Interviewer: What chemical problem does this site on 4-hydroxybenzoyl-CoA thioesterase from Burkholderiales pose for a nanobody?

Designer: It is a surface of strands and neighbouring loops where leucine, isoleucine and valine lie among glutamates and glutamines. A binder has to cover the nonpolar parts while leaving the polar groups with water or a hydrogen-bonding partner. All structures and binding effects discussed here are computed rather than measured.

Interviewer: The target sequence is: MIFTVELPIRFAHCDPAGIVFYPRYFEMMNGVVEDWCAQGLECSFHEMHIARGIGLPTVHLETDFIKPAELGESLLAELIVTKLGKSSVELEICFSGQQQDVRLKARLVLVMMDLKMRKAIAIPDELRTAMLKYCEI

The starting nanobody is: EVQLVESGGGLVQPGGSLRLSCVGSGRTLSGFTLGWYRQAPGQEPEFLARIYTSGLTRYADSVKGRFTISRDLAKSTVYLQMDYLKPEDTAVYYCNASNLFRGEDAWGQGTQVTVSS

Predicted starting complex, target first:
Amino acid sequence: MIFTVELPIRFAHCDPAGIVFYPRYFEMMNGVVEDWCAQGLECSFHEMHIARGIGLPTVHLETDFIKPAELGESLLAELIVTKLGKSSVELEICFSGQQQDVRLKARLVLVMMDLKMRKAIAIPDELRTAMLKYCEI
Amino acid sequence: EVQLVESGGGLVQPGGSLRLSCVGSGRTLSGFTLGWYRQAPGQEPEFLARIYTSGLTRYADSVKGRFTISRDLAKSTVYLQMDYLKPEDTAVYYCNASNLFRGEDAWGQGTQVTVSS
Repeated sequence: MIFTVELPIRFAHCDPAGIVFYPRYFEMMNGVVEDWCAQGLECSFHEMHIARGIGLPTVHLETDFIKPAELGESLLAELIVTKLGKSSVELEICFSGQQQDVRLKARLVLVMMDLKMRKAIAIPDELRTAMLKYCEI
Repeated sequence: EVQLVESGGGLVQPGGSLRLSCVGSGRTLSGFTLGWYRQAPGQEPEFLARIYTSGLTRYADSVKGRFTISRDLAKSTVYLQMDYLKPEDTAVYYCNASNLFRGEDAWGQGTQVTVSS
């Protein structure tokens, strides 16, 4: 399954010419991961951090900026799981326009963490099962 | 690779309805984002409707409320129900199956829809 969300390009995302300022894409990517956890894994960031004391910090990120996006566009964000380790998950995120034209591709590595102990832990079984639904294998 | 074949196009009067079908072969459609596009002569291709692997749908504003995308994965088929057709809907209609992570982008050959009295 591919996790999918629309991302409207707003004024706050853009430079004075109405083109997305590139650091805003990283905020958008984190929002996509947050939405994926809430909707795809049924475990919001609030539930993870506040109720369970666990987190899923990003420890590696690579991004290719392929084509600009402009104020007033709505992008499609797509997310898949490419690798699922004991405590780590690798993601790919793709942003595309309405014509399915790729604007950005990113690869992320996230690690399940116990926030009190500040150490990596195994991905809880229920989250691991939910993550497997997004593996393309 | 996936191969797509559209059918169901034809001549229809204004206000009429058509249902387009697109049959996939070679691979299951369950792993693809499926869509419908159209192109009139001398125009850029226009996105109409999309159904994601999750079953979520999206529509262009120009057809929202008149067109409905659906799929039957068991029959390897995606549909476009077109209601309240207008002369401006005259075009060649294409189905698409895509997976941008694998670089997969398959198109049918198209089916002509003509809306005319």

Numbering runs sequentially along each chain, not by an antibody scheme. What does p.Asn99Ser in the binder's CDR3 do?

Designer: The variant is predicted to bind much more weakly than the starting design, which remains the current lead. Asn99 only grazes target Ile2, yet with serine the nanobody cannot be placed reliably on the target. So faint a contact does not explain the loss.

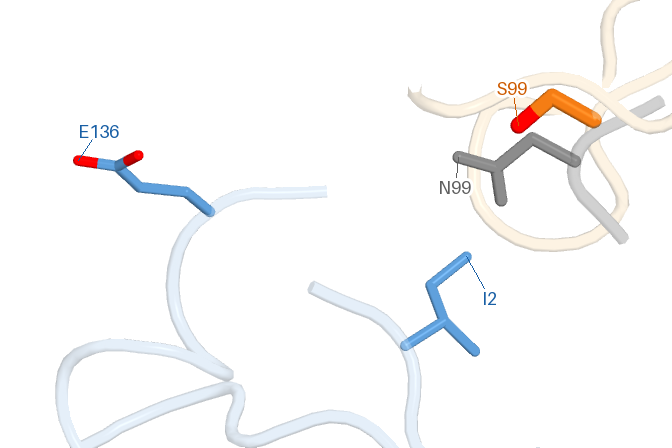
The p.Asn99Ser edit near target Ile2 and Glu136, with the old side chain in gray, the new one in orange and target residues in blue. Throughout, dashed lines are the polar contacts of just the one model drawn; a bond that most other predictions lack is treated as absent in the text.

Interviewer: What about p.Arg50Pro, p.Tyr52Asn and p.Thr53Ser in CDR2, together with p.Phe101Leu in CDR3?

Designer: The set is predicted to be strongly deleterious. In the current lead, Arg50 and Thr53 hydrogen-bond to the target backbone at Gln98 and Ile2, respectively, and Tyr52 rests against target Thr4 and Leu76. Phe101 nestles among target Ile2, Glu78, Leu79, Ile80, Glu92, Ile93 and Cys94. The variant has no dependable binding geometry, and no single edit can be blamed.

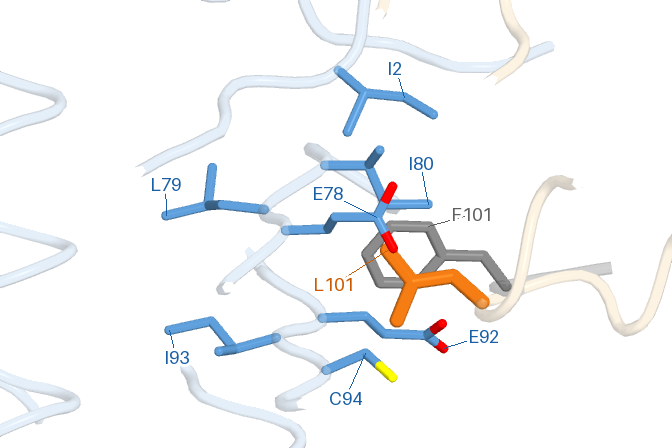
The p.Phe101Leu edit among target Ile2, Glu78, Leu79, Ile80, Glu92, Ile93 and Cys94.

Interviewer: And p.Phe101His alone?

Designer: It is predicted to destabilize the complex greatly. Histidine keeps a flat ring, but a smaller and more polar one, and its contacts are uncertain. I infer that the patch around target Ile2, Ile80 and Cys94 prefers phenylalanine's nonpolar face.

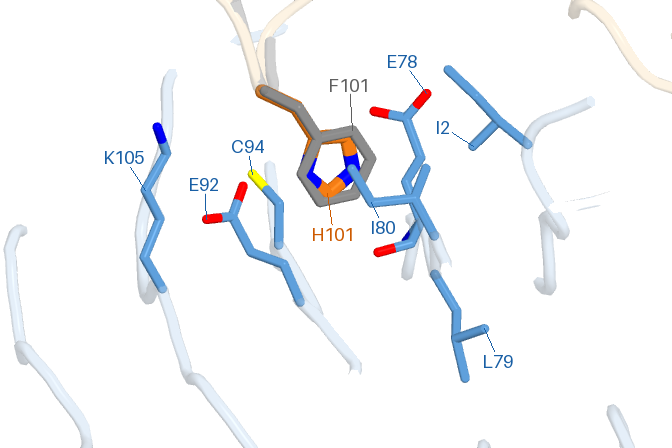
The p.Phe101His edit with target Ile2, Glu78, Ile80, Glu92, Cys94 and Lys105.

Interviewer: How does p.Phe101Thr fare?

Designer: The predicted effect is strongly negative, and no convincing arrangement emerges. Threonine is short and branches close to the backbone, so it probably cannot span the target strands as the phenyl ring does.

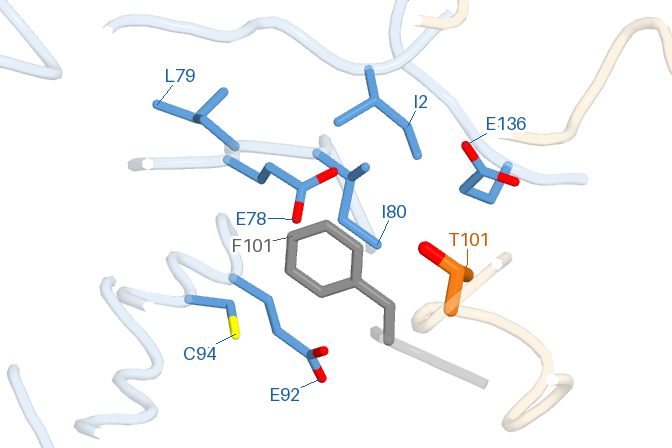
The p.Phe101Thr variant laid onto the current lead's pose, near target Ile2, Glu78, Ile80, Glu92 and Cys94.

Interviewer: There are target glutamates beside that position. What happens with p.Phe101Arg?

Designer: This variant is predicted to bind far more weakly. Arginine could in principle pair with target Glu78 or Glu92, but there is no reliable structure to support such a pairing. Its charged group would probably be costly to bury against the nonpolar residues that Phe101 covers.

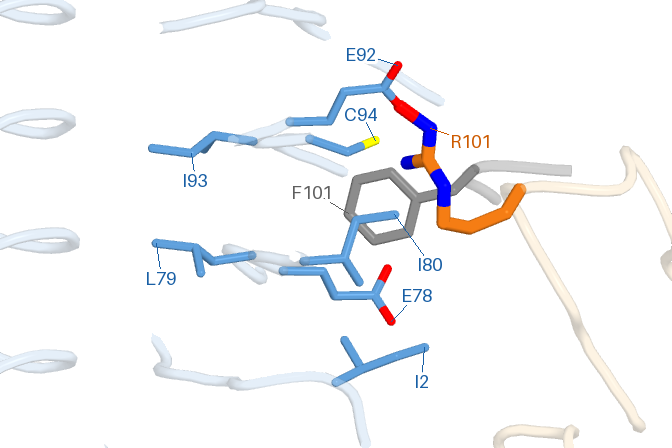
The p.Phe101Arg edit beside target Ile2, Glu78, Ile80, Glu92 and Cys94.

Interviewer: Back in CDR2, what does p.Ser54Tyr do?

Designer: It is predicted to be highly deleterious. Ser54 has no persistent contact with the target, and with tyrosine the binding mode becomes uncertain. Lost serine contacts cannot account for that, though the large ring may crowd the interface or disturb the loop.

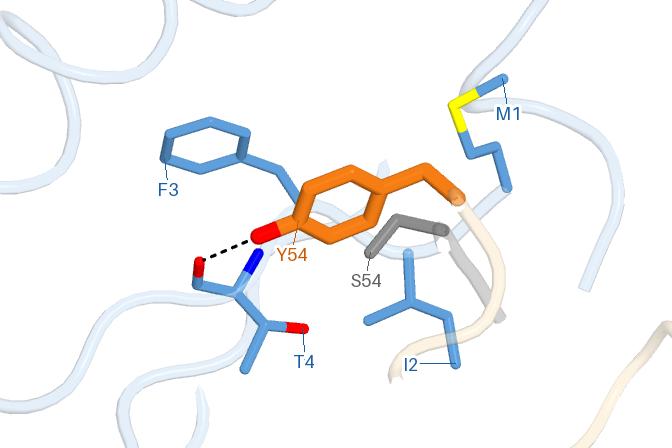
The p.Ser54Tyr edit near target Met1, Ile2, Phe3 and Thr4.

Interviewer: Suppose p.Thr53Asn, p.Ser54Asn, p.Leu100Ile and p.Phe101Ala come together?

Designer: They are predicted to destabilize the complex severely. In the current lead, CDR3's Leu100 lies against target Cys94 and Val102, and its backbone hydrogen-bonds to target Lys105. The variant cannot be positioned with confidence. Removing the Phe101 ring is a plausible cause, given the single edits there, but the other changes may contribute.

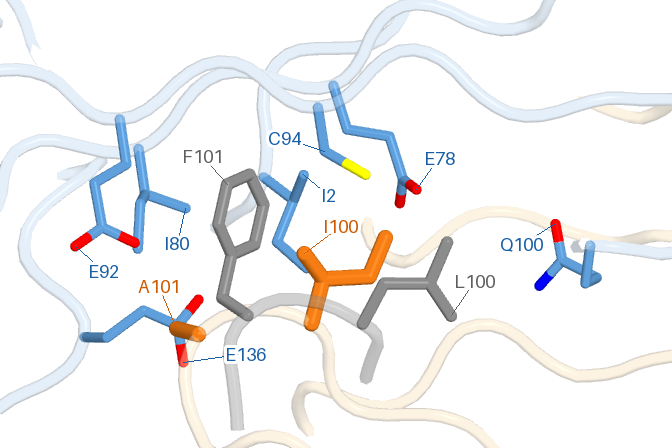
The p.Phe101Ala and p.Leu100Ile edits laid onto the current lead's pose, with target Ile2, Ile80, Cys94 and Gln100.

Interviewer: What about p.Arg50Lys in CDR2?

Designer: The predicted effect is negative, and large. Arg50 hydrogen-bonds to the backbone of target Gln98 and leans on target Gln100, whereas the lysine variant has no trustworthy placement. Positive charge alone seems insufficient, and arginine's reach or flat guanidinium group may matter.

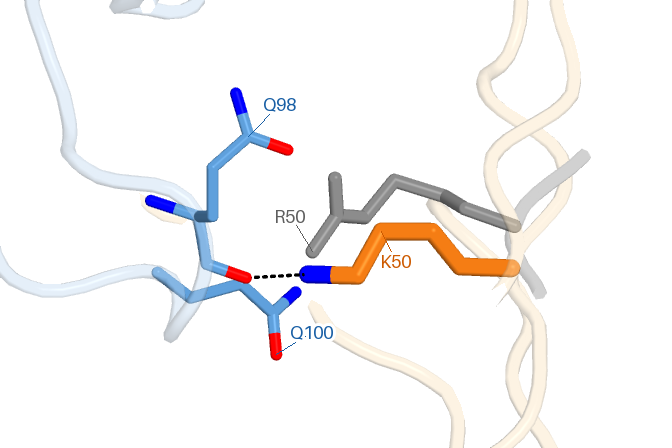
The p.Arg50Lys edit next to target Gln98 and Gln100.

Interviewer: And p.Arg58Val, also in CDR2?

Designer: That variant is predicted to bind more tightly and becomes the current lead. Arg58 forms a salt bridge with target Glu6, while valine instead meets target Leu76. The binder's framework Phe47 gains contact with target Gln98, and Tyr52 with target Glu78. Meanwhile, Thr53 loses its hydrogen bond and packing with target Ile2, and Phe101 loses target Ile93. An exposed salt bridge competes with water, so nonpolar packing and a small shift in seating may be worth more here.

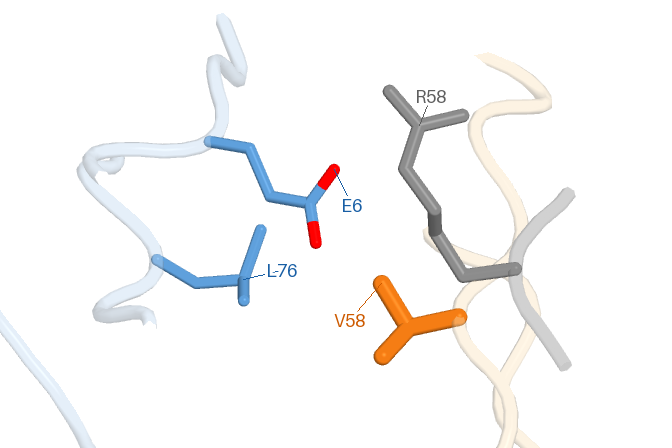
The p.Arg58Val edit with target Glu6 and Leu76.

Interviewer: With Val58 carried forward, what does p.Asn99Leu do?

Designer: It is predicted to be strongly deleterious. Asn99 only brushes target Ile2 and Ile137, and the leucine variant has no well-defined binding mode. The contacts leave this unexplained, although an effect on CDR3's shape is possible.

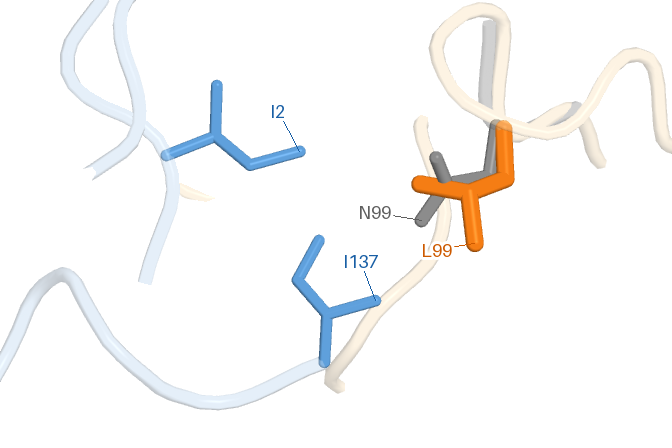
The p.Asn99Leu edit near target Ile2 and Ile137.

Interviewer: How does p.Ser54Asp fare?

Designer: It is predicted to stabilize the complex, and it joins Val58 in the current lead. Serine by now skims target Ile2 and Thr4. Aspartate sits against target Met1 and Thr4 and hydrogen-bonds to the latter's backbone, while the binder's Thr53 recovers its hydrogen bond and packing with target Ile2. A compact hydrogen-bond acceptor appears to suit this stretch of backbone better than bulky tyrosine.

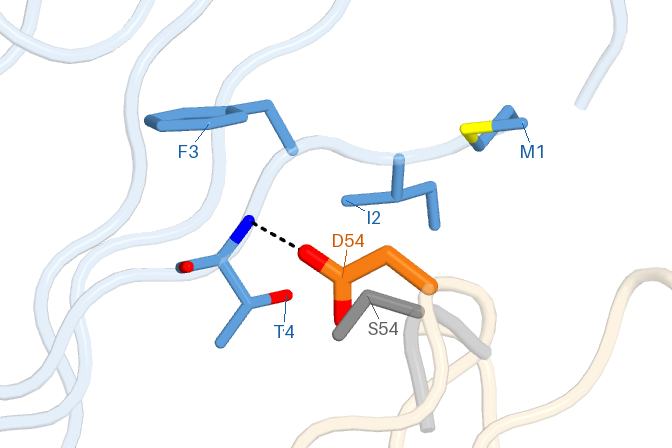
The p.Ser54Asp edit beside target Met1, Ile2, Phe3 and Thr4.

Interviewer: What follows from p.Asp54Ser, p.Leu56Met, p.Leu100Phe and p.Phe101Tyr together?

Designer: The variant is predicted to bind much more weakly than the current lead, and its placement is unreliable. It gives up Asp54 and alters CDR2's Leu56, which covers target Thr4 and Val5. It also enlarges Leu100, beside target Cys94 and Val102, and adds a hydroxyl to the closely surrounded Phe101 ring. These possible costs cannot be separated.

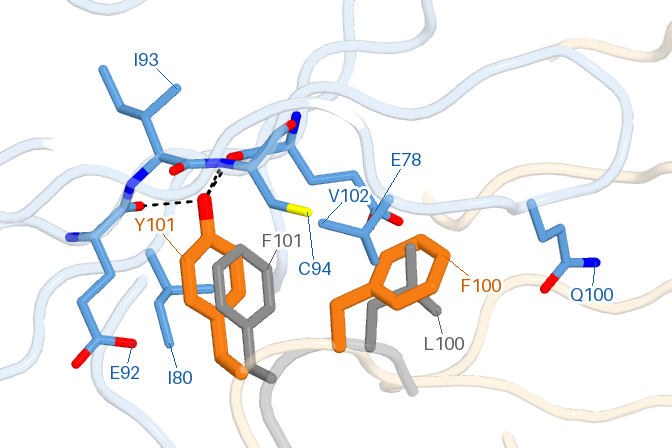
The p.Phe101Tyr and p.Leu100Phe edits with target Glu78, Ile80, Glu92, Cys94, Gln100 and Val102.

Interviewer: What does p.Asn99Arg do?

Designer: Its predicted effect is strongly negative, so the current lead stands. Arginine gives up asparagine's glancing contacts with target Ile2 and Ile137 and finds no lasting partner. Asp54 gains contact with target Ile2, but packing is lost between Thr53 and target Ile2, Phe101 and target Leu79, and Arg102 and target Ile137. This suggests an indirect effect on how the binder's loops sit.

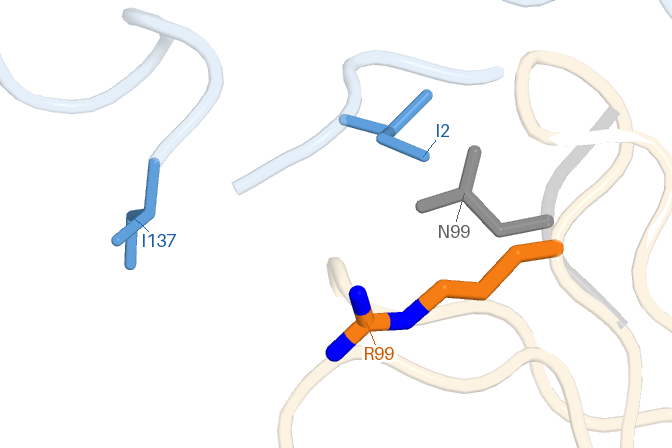
The p.Asn99Arg edit near target Ile2 and Ile137.

Interviewer: What about p.Thr33Ser and p.Leu34Met in CDR1, p.Thr57Ile in CDR2 and p.Asn99Arg, all at once?

Designer: The combination is predicted to be beneficial, and all four edits enter the current lead. Binder residue 33 keeps a faint contact with target Gln100 and loses one with target Glu78, while Met34, Ile57 and Arg99 make no sustained target contact.

The gains are elsewhere. The binder's framework Tyr37 now hydrogen-bonds to the backbone of target Gln98 and meets target Gln99, and Asp54 reaches target Ile2. Arg50 loses its bond to target Gln98, and Thr53 its packing against target Ile2. The nanobody may be settling differently. Since p.Asn99Arg alone is predicted to be deleterious, its companions apparently compensate, but none can be credited individually.

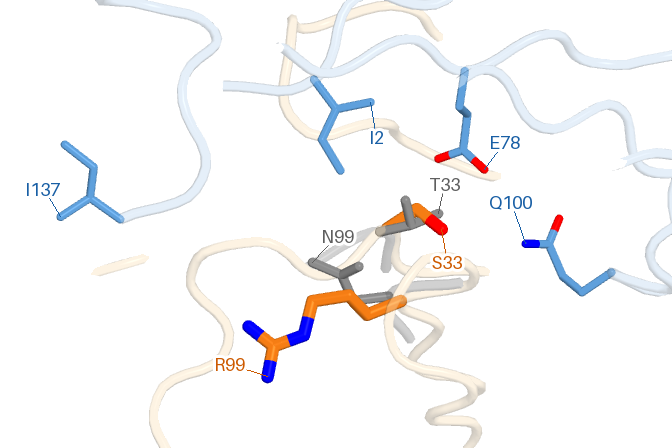
The p.Thr33Ser and p.Asn99Arg edits with target Ile2, Glu78, Gln100 and Ile137.

Interviewer: And p.Tyr52Pro in CDR2?

Designer: It is predicted to destabilize the complex greatly and is not kept. Tyr52 lies across target Thr4, Leu76 and Glu78, and with proline no credible arrangement appears. Proline removes the aromatic surface and constrains the backbone, either of which could be responsible.

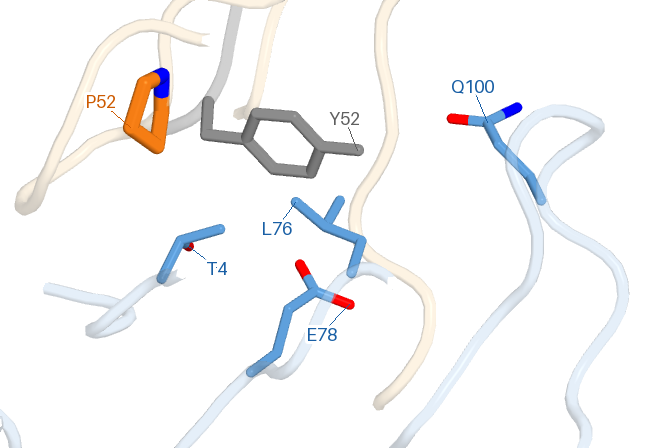
The p.Tyr52Pro edit near target Thr4, Leu76, Glu78 and Gln100.

Interviewer: Which design comes out best overall?

Designer: The one carrying p.Thr33Ser, p.Leu34Met, p.Ser54Asp, p.Thr57Ile, p.Arg58Val and p.Asn99Arg. It is predicted to bind far more tightly than the starting nanobody, with a confidently modelled interface.

Its sequence is: EVQLVESGGGLVQPGGSLRLSCVGSGRTLSGFSMGWYRQAPGQEPEFLARIYTDGLIVYADSVKGRFTISRDLAKSTVYLQMDYLKPEDTAVYYCNASRLFRGEDAWGQGTQVTVSS

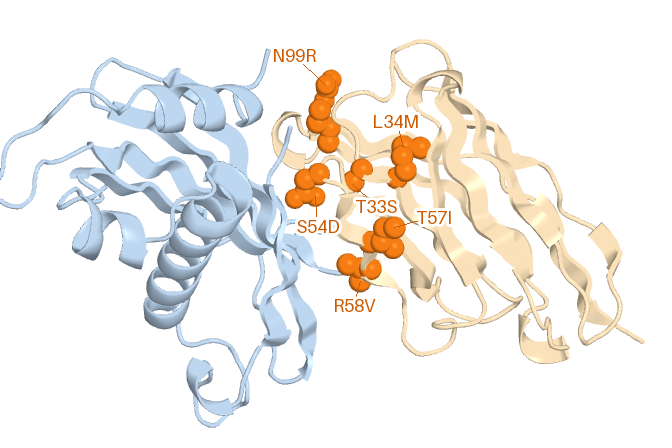
The whole final complex, with the target in pale blue, the binder in pale orange and side chains that differ from the start as orange spheres.

Interviewer: So what does this target want from a binder?

Designer: In CDR3, the predictions favor a nonpolar aromatic ring, Phe101, on the patch around target Ile2, Ile80 and Cys94, with aliphatic Leu100 beside target Val102. In CDR2, they favor Tyr52 across the strands, Thr53 and a compact acceptor, Asp54, bonded to the target's N-terminal backbone, and Leu56 against target Thr4 and Val5. At binder position 58 they prefer small, nonpolar valine, which ends up against target Glu6, to a salt-bridging arginine.

The target's glutamine loop takes polar and aromatic partners. The binder's Arg50 and Ser98 hydrogen-bond to target Gln100, while its framework Tyr37 and Phe47 engage target Gln98.

The predictions disfavor polar or charged replacements for the binder's Phe101, lysine at 50, proline at 52 and tyrosine at 54. They also disfavor serine, leucine or arginine as a lone edit at 99. Arginine is accommodated there only alongside other edits, so even a binder residue with little target contact is best judged together with the rest of the design.